# Side-chain swaps in a minibinder against the flavin reductase RutF

The target is RutF, a flavin reductase (DIM6/NTAB) family NADH-FMN oxidoreductase from Actinomycetes.

Target sequence: MSGLPDQHSDQHSRDHADQHADPDAAAAAFQSIAAGVAVASTRWRGVDHAITVTSYTWVSREPPVLLVCVHEDARFLDAVEEAGVWGLSLLPDSARAVANWLATPGRPARGQLDRVPHQAGPVTGVPLLDGCLATFECRTTAVHPAGDHAVVLGLVVGLGQSPTGPSTKPLVRFARSYHALV

Starting binder sequence: RRRYQDGMLGYKDFDVSEYLRDVGVPADSPEGKRLQELWAQIKADPDSSDEVYAEFHALFLKLLR

Predicted starting complex, target first:
């Protein structure tokens, strides 16, 4: 409740610092962002954590830096902050079911990768999914709150590439659906 | 009591029908119907019992392969 006189509060007292587009309209528009689908992963106190993400990108070539964005209420965020390391596995177009599983809200704290083929990364021990276009192991360098998500920055300390060759195509998220490139 | 948001998709955006199509399970099969029923219950009440979530996740994983 503003305590200002009525002649000022309606017309020119509007402060745009807190105003933003309608979140539901923004979320609908975000669906036009075509994005490769990946799985972010970590390991903390003997438990593997994984989550499907589309909010990731490379940031720097020298040194090699990636980021992922993780919901502030995700168990994964707590785990990655405690572990200080994480993995990123870029999914092939054959991995829709795995992407759906690890995108499911409310998953149990344990056993998330019991049915998902994976190996421990040789540098950090984080789980990296089999059959991916590429895998990365990262050491967290910063975590920045950004609205209802946090941006997790990581220095790339391990690399892997798909053994299936150049014909393996990415899984893509666009318009609320998973797609393969044609 | 609210469950953690451990998925890319929020509760209102997650779509069990898309999953069923991807794994080749008909929506009108017994497993398809049950998965959808459990999801509808979780969606209506994210603080559903541990038993509801356990059945949902066990069935989900069973169908994953």
């Amino acid at each position: 409740m503003s305590g200002l006189p009525d002649q000022h509060s309606d017309q020119h007292s509007r402060d745009h610092a807190d105003q933003h587009a309608d979140p539901d309209a923004a979320a609908a528009a975000f669906q036009s962002i075509a994005a490769g689908v990946a799985v972010a992963s970590t390991r903390w106190r003997g438990v593997d954590h994984a989550i499907t993400v589309t909010s990731y990108t490379w940031v720097s070539r020298e040194p090699p830096v990636l980021l992922v964005c993780v919901h502030e209420d995700a168990r994964f965020l707590d785990a990655v902050e405690e572990a200080g390391v994480w993995g990123l596995s870029l999914l092939p177009d054959s991995a829709r079911a795995v992407a759906n599983w690890l995108a499911t809200p409310g998953r149990p704290a344990r056993g998330q990768l019991d049915r998902v083929p994976h190996q421990a990364g040789p540098v950090t021990g984080v789980p990296l999914l089999d059959g991916c276009l590429a895998t990365f192991e990262c050491r967290t360098t910063a975590v920045h709150p950004a609205g209802d998500h946090a941006v997790v920055l990581g220095l790339v300390v391990g690399l892997g590439q798909s053994p299936t060759g150049p014909s393996t195509k990415p899984l893509v998220r666009f318009a609320r659906s998973y797609h393969a490139l044609v | 009591r609210r469950r953690y948001q451990d998925g890319m998709l929020g509760y209102k955006d997650f779509d069990v029908s898309e999953y069923l199509r991807d794994v080749g399970v008909p929506a009108d099969s017994p497993e398809g119907k049950r998965l959808q029923e459990l999801w509808a219950q979780i969606k209506a009440d994210p603080d559903s019992s541990d038993e509801v979530y356990a059945e949902f996740h066990a069935l989900f994983l069973k169908l994953l392969r």

All structures and binding changes described here are computed predictions rather than laboratory measurements.

## 1. L9E/L61V/R65K

The binder swaps L9E/L61V/R65K leave predicted binding essentially unchanged. Loop residue L9 only grazes target A103, P105 and R173, and glutamate is similarly peripheral, near target H149. In helix 4, V61 still rests against target W101 and touches R115. Binder positions 61 and 65 both lose backbone hydrogen bonds to R115, but new contacts form along the target's T104–G106 loop and may compensate. The starting design remains the parent.

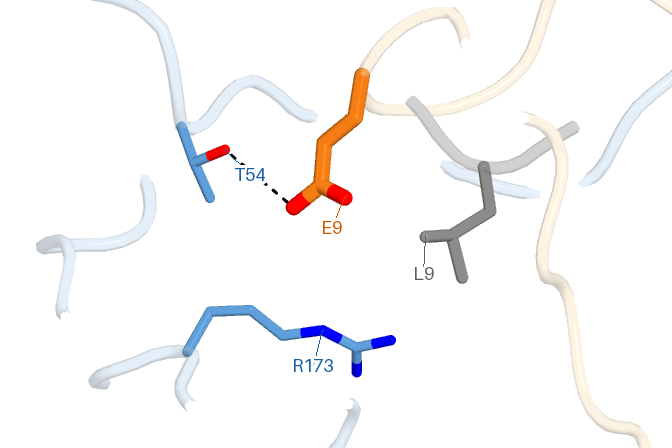
L9E near target T54 and R173, with the old binder laid onto the new pose, the old side chain in gray, the new one in orange and target residues in blue. Only one of the repeated predictions is pictured each time, with dashes for its possible hydrogen bonds; the description keeps to bonds found in a majority of the models.

## 2. Q5Y

Q5Y ranks about level with the parent. In binder helix 1, Q5 lies against target H71 and D73 and makes a backbone hydrogen bond with D73. Tyrosine covers the same residues without that bond, so the larger ring appears to fit but brings no net benefit here. The swap is not kept.

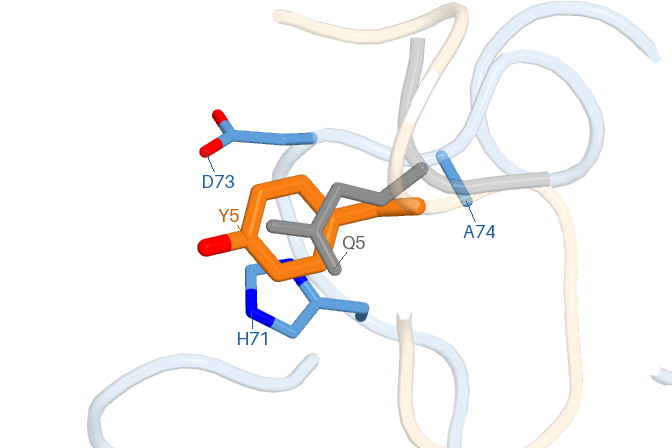
Q5Y with target H71, D73 and A74.

## 3. H57Y

Predicted binding is unchanged by H57Y. H57, in binder helix 4, contacts target W101 and the G106–P108 loop and hydrogen bonds to the G106 backbone. Tyrosine keeps the loop contacts and adds a bond to the P105 backbone, but leaves W101. Either polar ring seems able to serve this loop, and the parent stands.

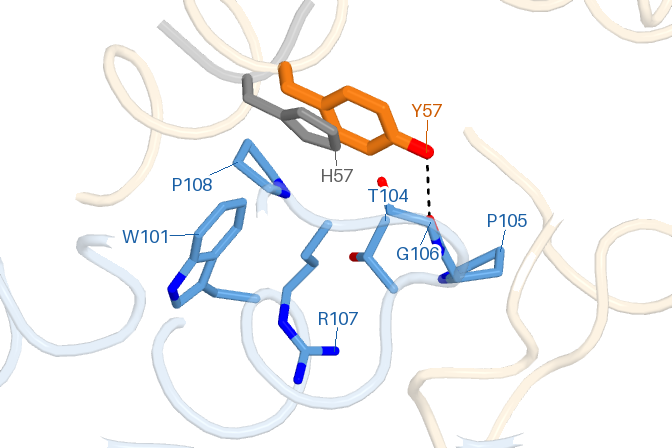
H57Y with target W101 and T104 through P108.

## 4. D22H/F60Y/L61I

D22H/F60Y/L61I is computed to be unfavorable and is discarded. In the parent, D22 of helix 2 forms a salt bridge with target R96 and a hydrogen bond with N100, while binder F60 and L61 cover target W101. The variant cannot be placed reliably, so its contacts are unknown. Losing the carboxylate is a plausible cause, but so is adding a hydroxyl or a beta-branched side chain beside the tryptophan.

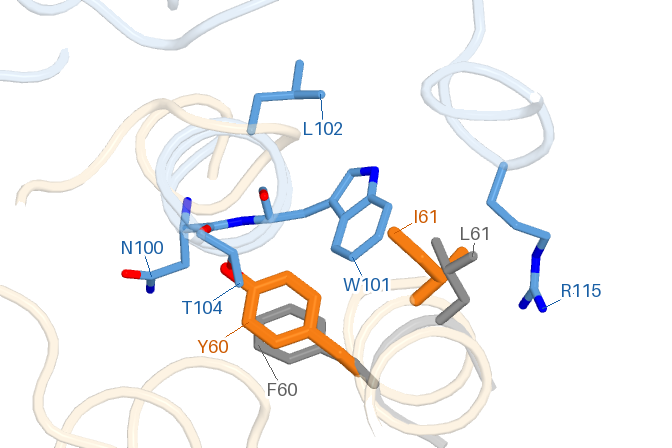
F60Y and L61I with target N100, W101, L102, T104 and R115, the variant laid onto the earlier design's pose.

## 5. Q5T

Q5T is computed to be neutral. The shorter threonine only brushes target H71, D73 and A74, where glutamine lies firmly against H71 and D73. Neighboring binder D6 gains a hydrogen bond to the backbone of target F76. With both a larger and a smaller side chain tolerated, position 5 seems to contribute little in this parent, which is retained.

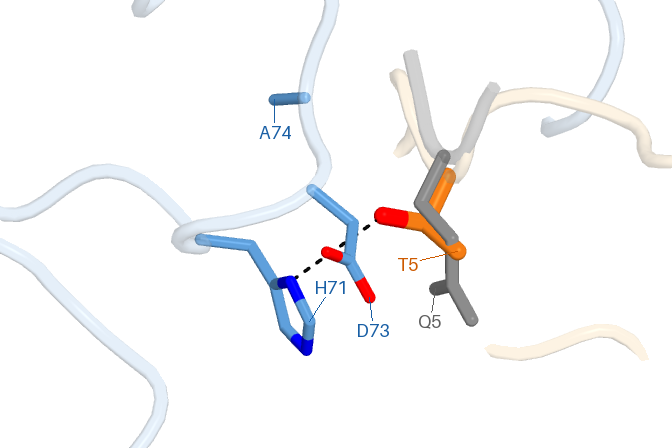
Q5T with target H71, D73 and A74.

## 6. K62R

K62R makes no appreciable difference to the ranking and is not adopted. Lysine and arginine at this helix 4 position both make only glancing contact with target R115. The swap preserves the positive charge and creates no new interaction.

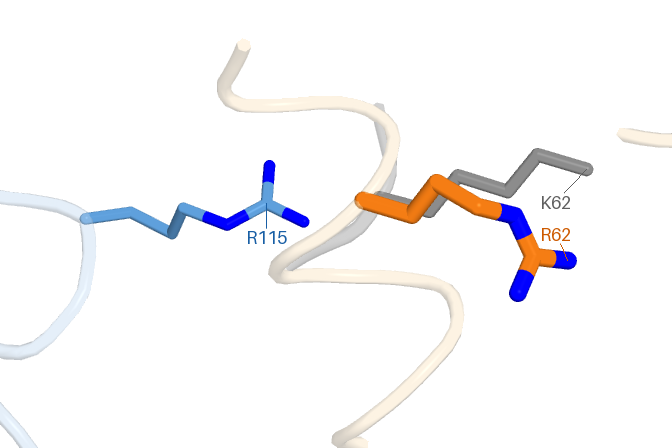
K62R with target R115.

## 7. Y4D/Y11I/D22R

Y4D/Y11I/D22R is predicted to weaken binding greatly. In the parent, binder Y4 leans on target R75, Y11 rests on target P105, and D22 pairs with target R96. The variant removes both aromatic rings and puts a positive charge where an acid faced arginine, which would be expected to repel. Its binding mode is too uncertain to read, and no single swap can be blamed. The parent is kept.

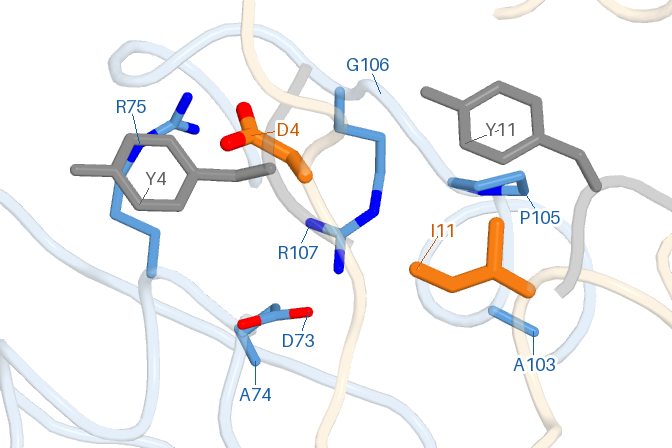
Y4D and Y11I with target D73 through R75, A103 and P105 through R107, the variant laid onto the earlier design's pose.

## 8. K12D

With K12D, predicted binding is improved. Binder loop residue K12 forms a salt bridge with target D24, whereas aspartate gives this up and sits loosely near target R176. Nearby contacts rearrange: binder E18 moves its salt bridge from target R173 to R96, and binder F14 shifts from P105 to N100.

The slight direct contact of D12 hardly explains the gain. A reasonable inference is that a negative charge suits the neighborhood of target R173 and R176 better than a positive one. This variant becomes the parent.

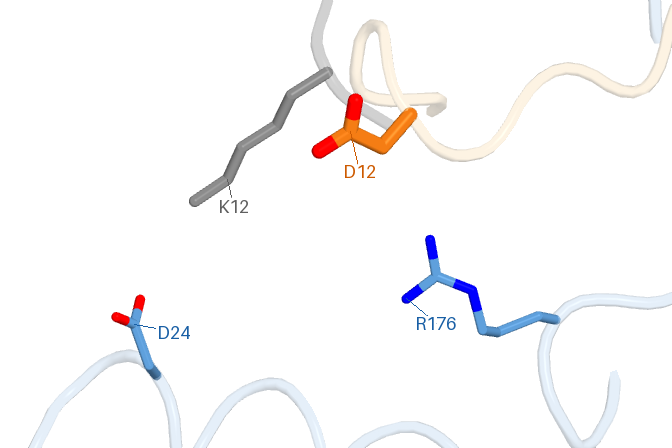
K12D with target D24 and R176.

## 9. M8L/E18I/D22V

M8L/E18I/D22V ranks worse than the parent and is set aside. Binder M8 lies across target T52–T54 and R173, and both E18 and D22 form salt bridges with target R96. Isoleucine and valine cannot pair with that arginine, and their beta branching is less suited to a helix. Either effect could matter, as could the change at position 8, but the model gives no dependable pose to distinguish them.

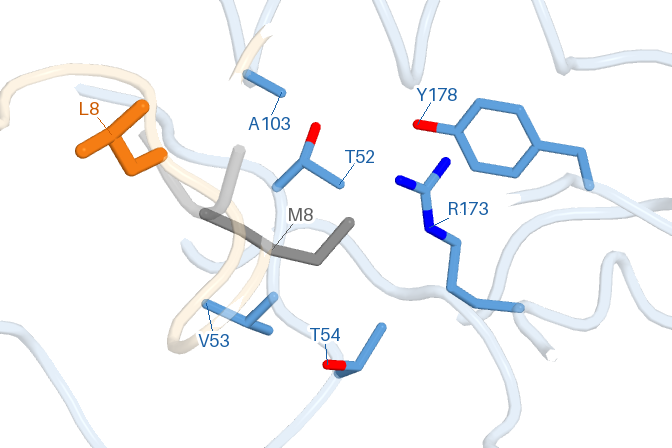
M8L with target T52 through T54, A103, R173 and Y178.

## 10. F60I

The ranking holds steady with F60I. Binder F60, in helix 4, touches target N100 and W101, and isoleucine retains only the W101 contact. This suggests that nonpolar cover for the tryptophan is enough and an aromatic ring is optional. The parent keeps F60.

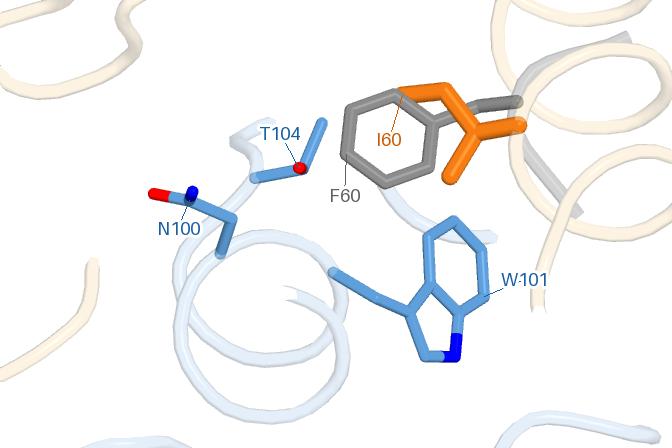
F60I with target N100, W101 and T104.

## 11. Q5Y/Y19H/L64T

Q5Y/Y19H/L64T is predicted to strengthen binding by a large margin. Binder Y5 extends the glutamine's contacts with target H71 and D73 to A74. In helix 2, Y19 rests on target A97, whereas histidine lies against N100 and hydrogen bonds to it. Near the binder's C terminus, T64 gives up the leucine's packing with target A97, V98, W101 and R115 but keeps the backbone bond to R115. Elsewhere, binder Y4 gains target P105, Y11 gains F30 and F14 gains A103, while M8 withdraws from T52–T54.

Q5Y alone was neutral in an earlier parent, and T64 loses contacts, so the H19 hydrogen bond is an attractive explanation, though it is not tested separately. All three swaps are carried forward.

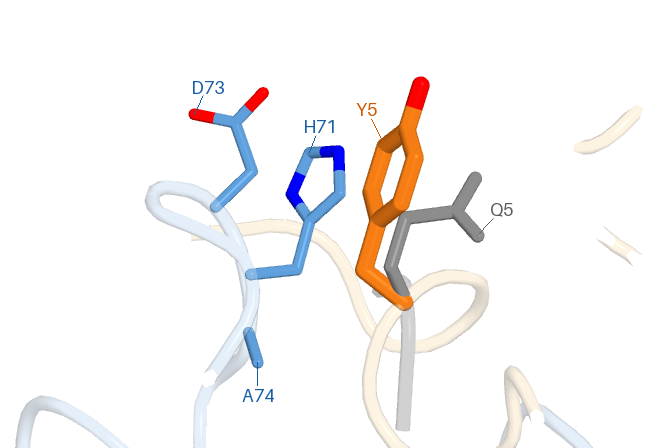
Q5Y with target H71, D73 and A74.

## 12. M8S

M8S leaves predicted binding where it was. In the new parent, this binder loop methionine only skims target T52, H71 and A103, and serine stays marginally in touch with T52 and A103. The long nonpolar side chain appears dispensable in this pose. The parent is unchanged.

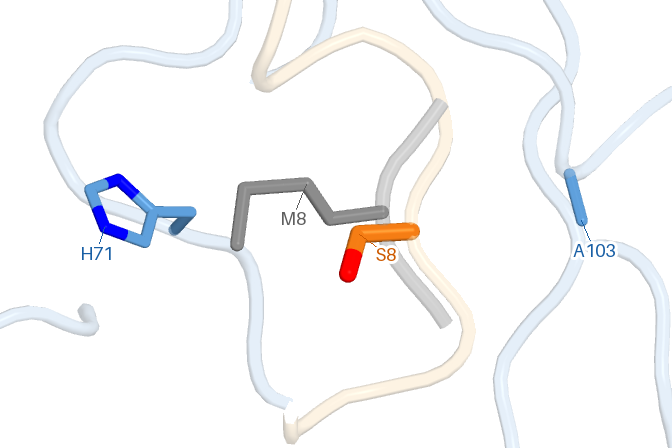
M8S with target H71 and A103.

## 13. E18I

Predicted binding is reduced by E18I. In this parent, E18 of helix 2 forms a salt bridge with target R173 and lies against Y178. Isoleucine loses both and contacts target R176 instead, and a new salt bridge from binder D15 to R176 does not make up the difference. A branched, nonpolar side chain probably suits this charged surface poorly. E18 is retained.

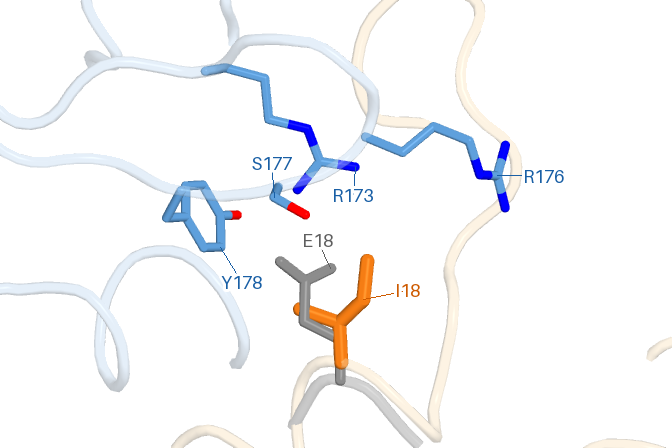
E18I with target R173 and R176 through Y178.

## 14. E18R

E18R also ranks worse. Arginine reaches target R176 and S177 and hydrogen bonds to the R176 backbone, but it replaces the salt bridge to R173 with a close approach of like charges. Repulsion likely outweighs the added contacts, and the swap is dropped.

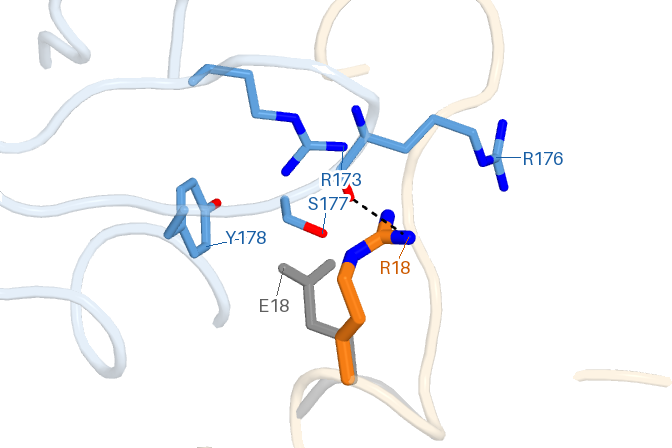
E18R with target R173 and R176 through Y178.

## 15. M8S/W39F/T64W

M8S/W39F/T64W is computed to be favorable. Binder S8 remains peripheral, near target I51 and T52. In helix 3, F39 rests on target P105 as tryptophan did, and binder I42 now joins it. W64 keeps the threonine's backbone bond to target R115 and adds packing against A97, V98, W101 and R115, the patch that leucine once covered.

M8S alone was neutral in the same parent. Refilling this largely nonpolar patch with a broad ring is therefore a plausible source of the gain, although W39F may share in it. The variant becomes the parent.

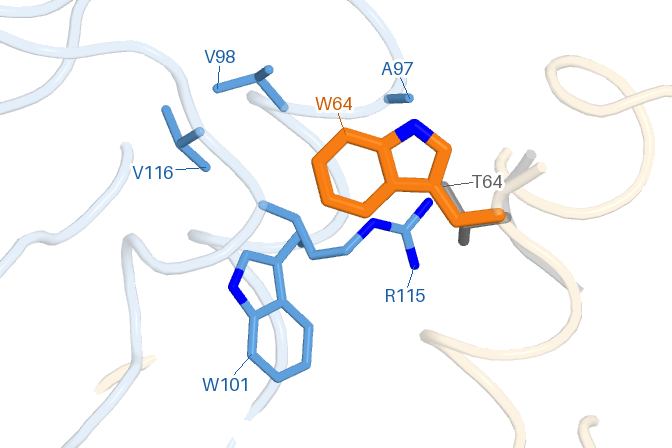
T64W with target A97, V98, W101, R115 and V116.

## 16. E18Q

E18Q is predicted neither to strengthen nor to weaken binding. Glutamine loses the salt bridge to target R173 and settles against Y178, while binder Y53 and F56 gain contact with target P105. The salt bridge thus seems dispensable here. Taken with E18I and E18R, this suggests that position 18 needs a polar side chain without positive charge. The parent keeps E18.

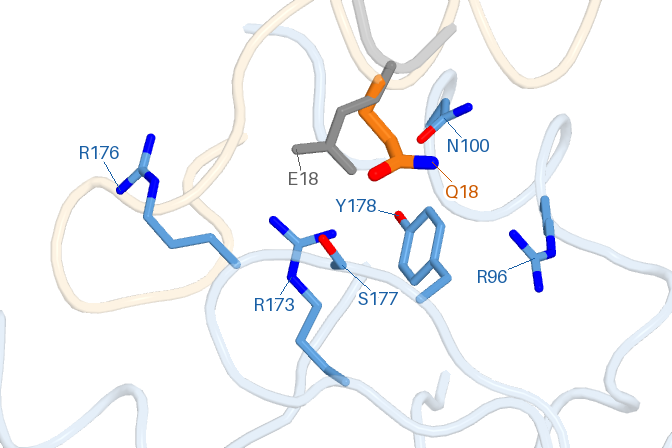
E18Q with target R96, N100, R173 and R176 through Y178.

## Final design and target preferences

The best design is variant 15, which carries Q5Y/M8S/K12D/Y19H/W39F/L64W relative to the start. It ranks far better than the starting design, and its interface is predicted with confidence.

Final binder sequence: RRRYYDGSLGYDDFDVSEHLRDVGVPADSPEGKRLQELFAQIKADPDSSDEVYAEFHALFLKLWR

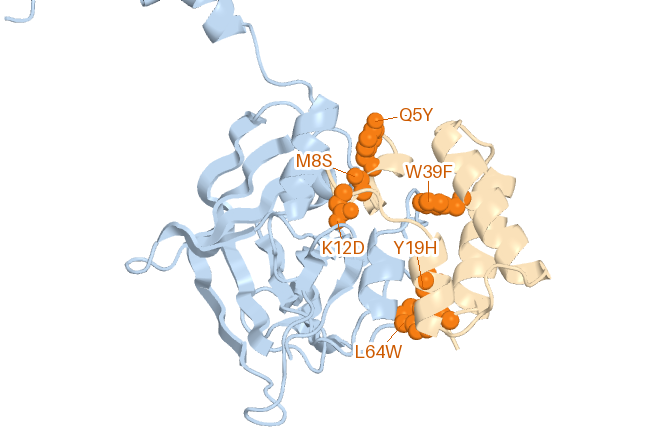
The final complex, with the target in pale blue, the binder in pale orange and side chains that differ from the start as orange spheres.

The predictions favor nonpolar cover for target W101 and its surroundings, supplied by binder F60, L61 and W64. Isoleucine is tolerated at 60 and valine at 61, and the support for tryptophan at 64 comes from a combined swap. Target P105 is met by binder Y4, F39 and I42, while a polar ring at 57, histidine or tyrosine, hydrogen bonds to the backbone of that target loop.

Around this core, the models favor acids facing the target's arginines: binder D6 with R75, D12 and E18 with R173, D13 with R176, and D22 with R96. Of these, only positions 12 and 18 are tested alone, with aspartate preferred to lysine at 12 and glutamine as good as glutamate at 18. Binder H19 and D22 offer hydrogen bonds to target N100. Positions 5, 8 and 62 accept the single swaps tried with little effect.

The predictions argue against positive charge near target R173 and R176 and against isoleucine at binder position 18. They also suggest keeping D22, since every variant that replaces it ranks worse, although each carries other swaps too.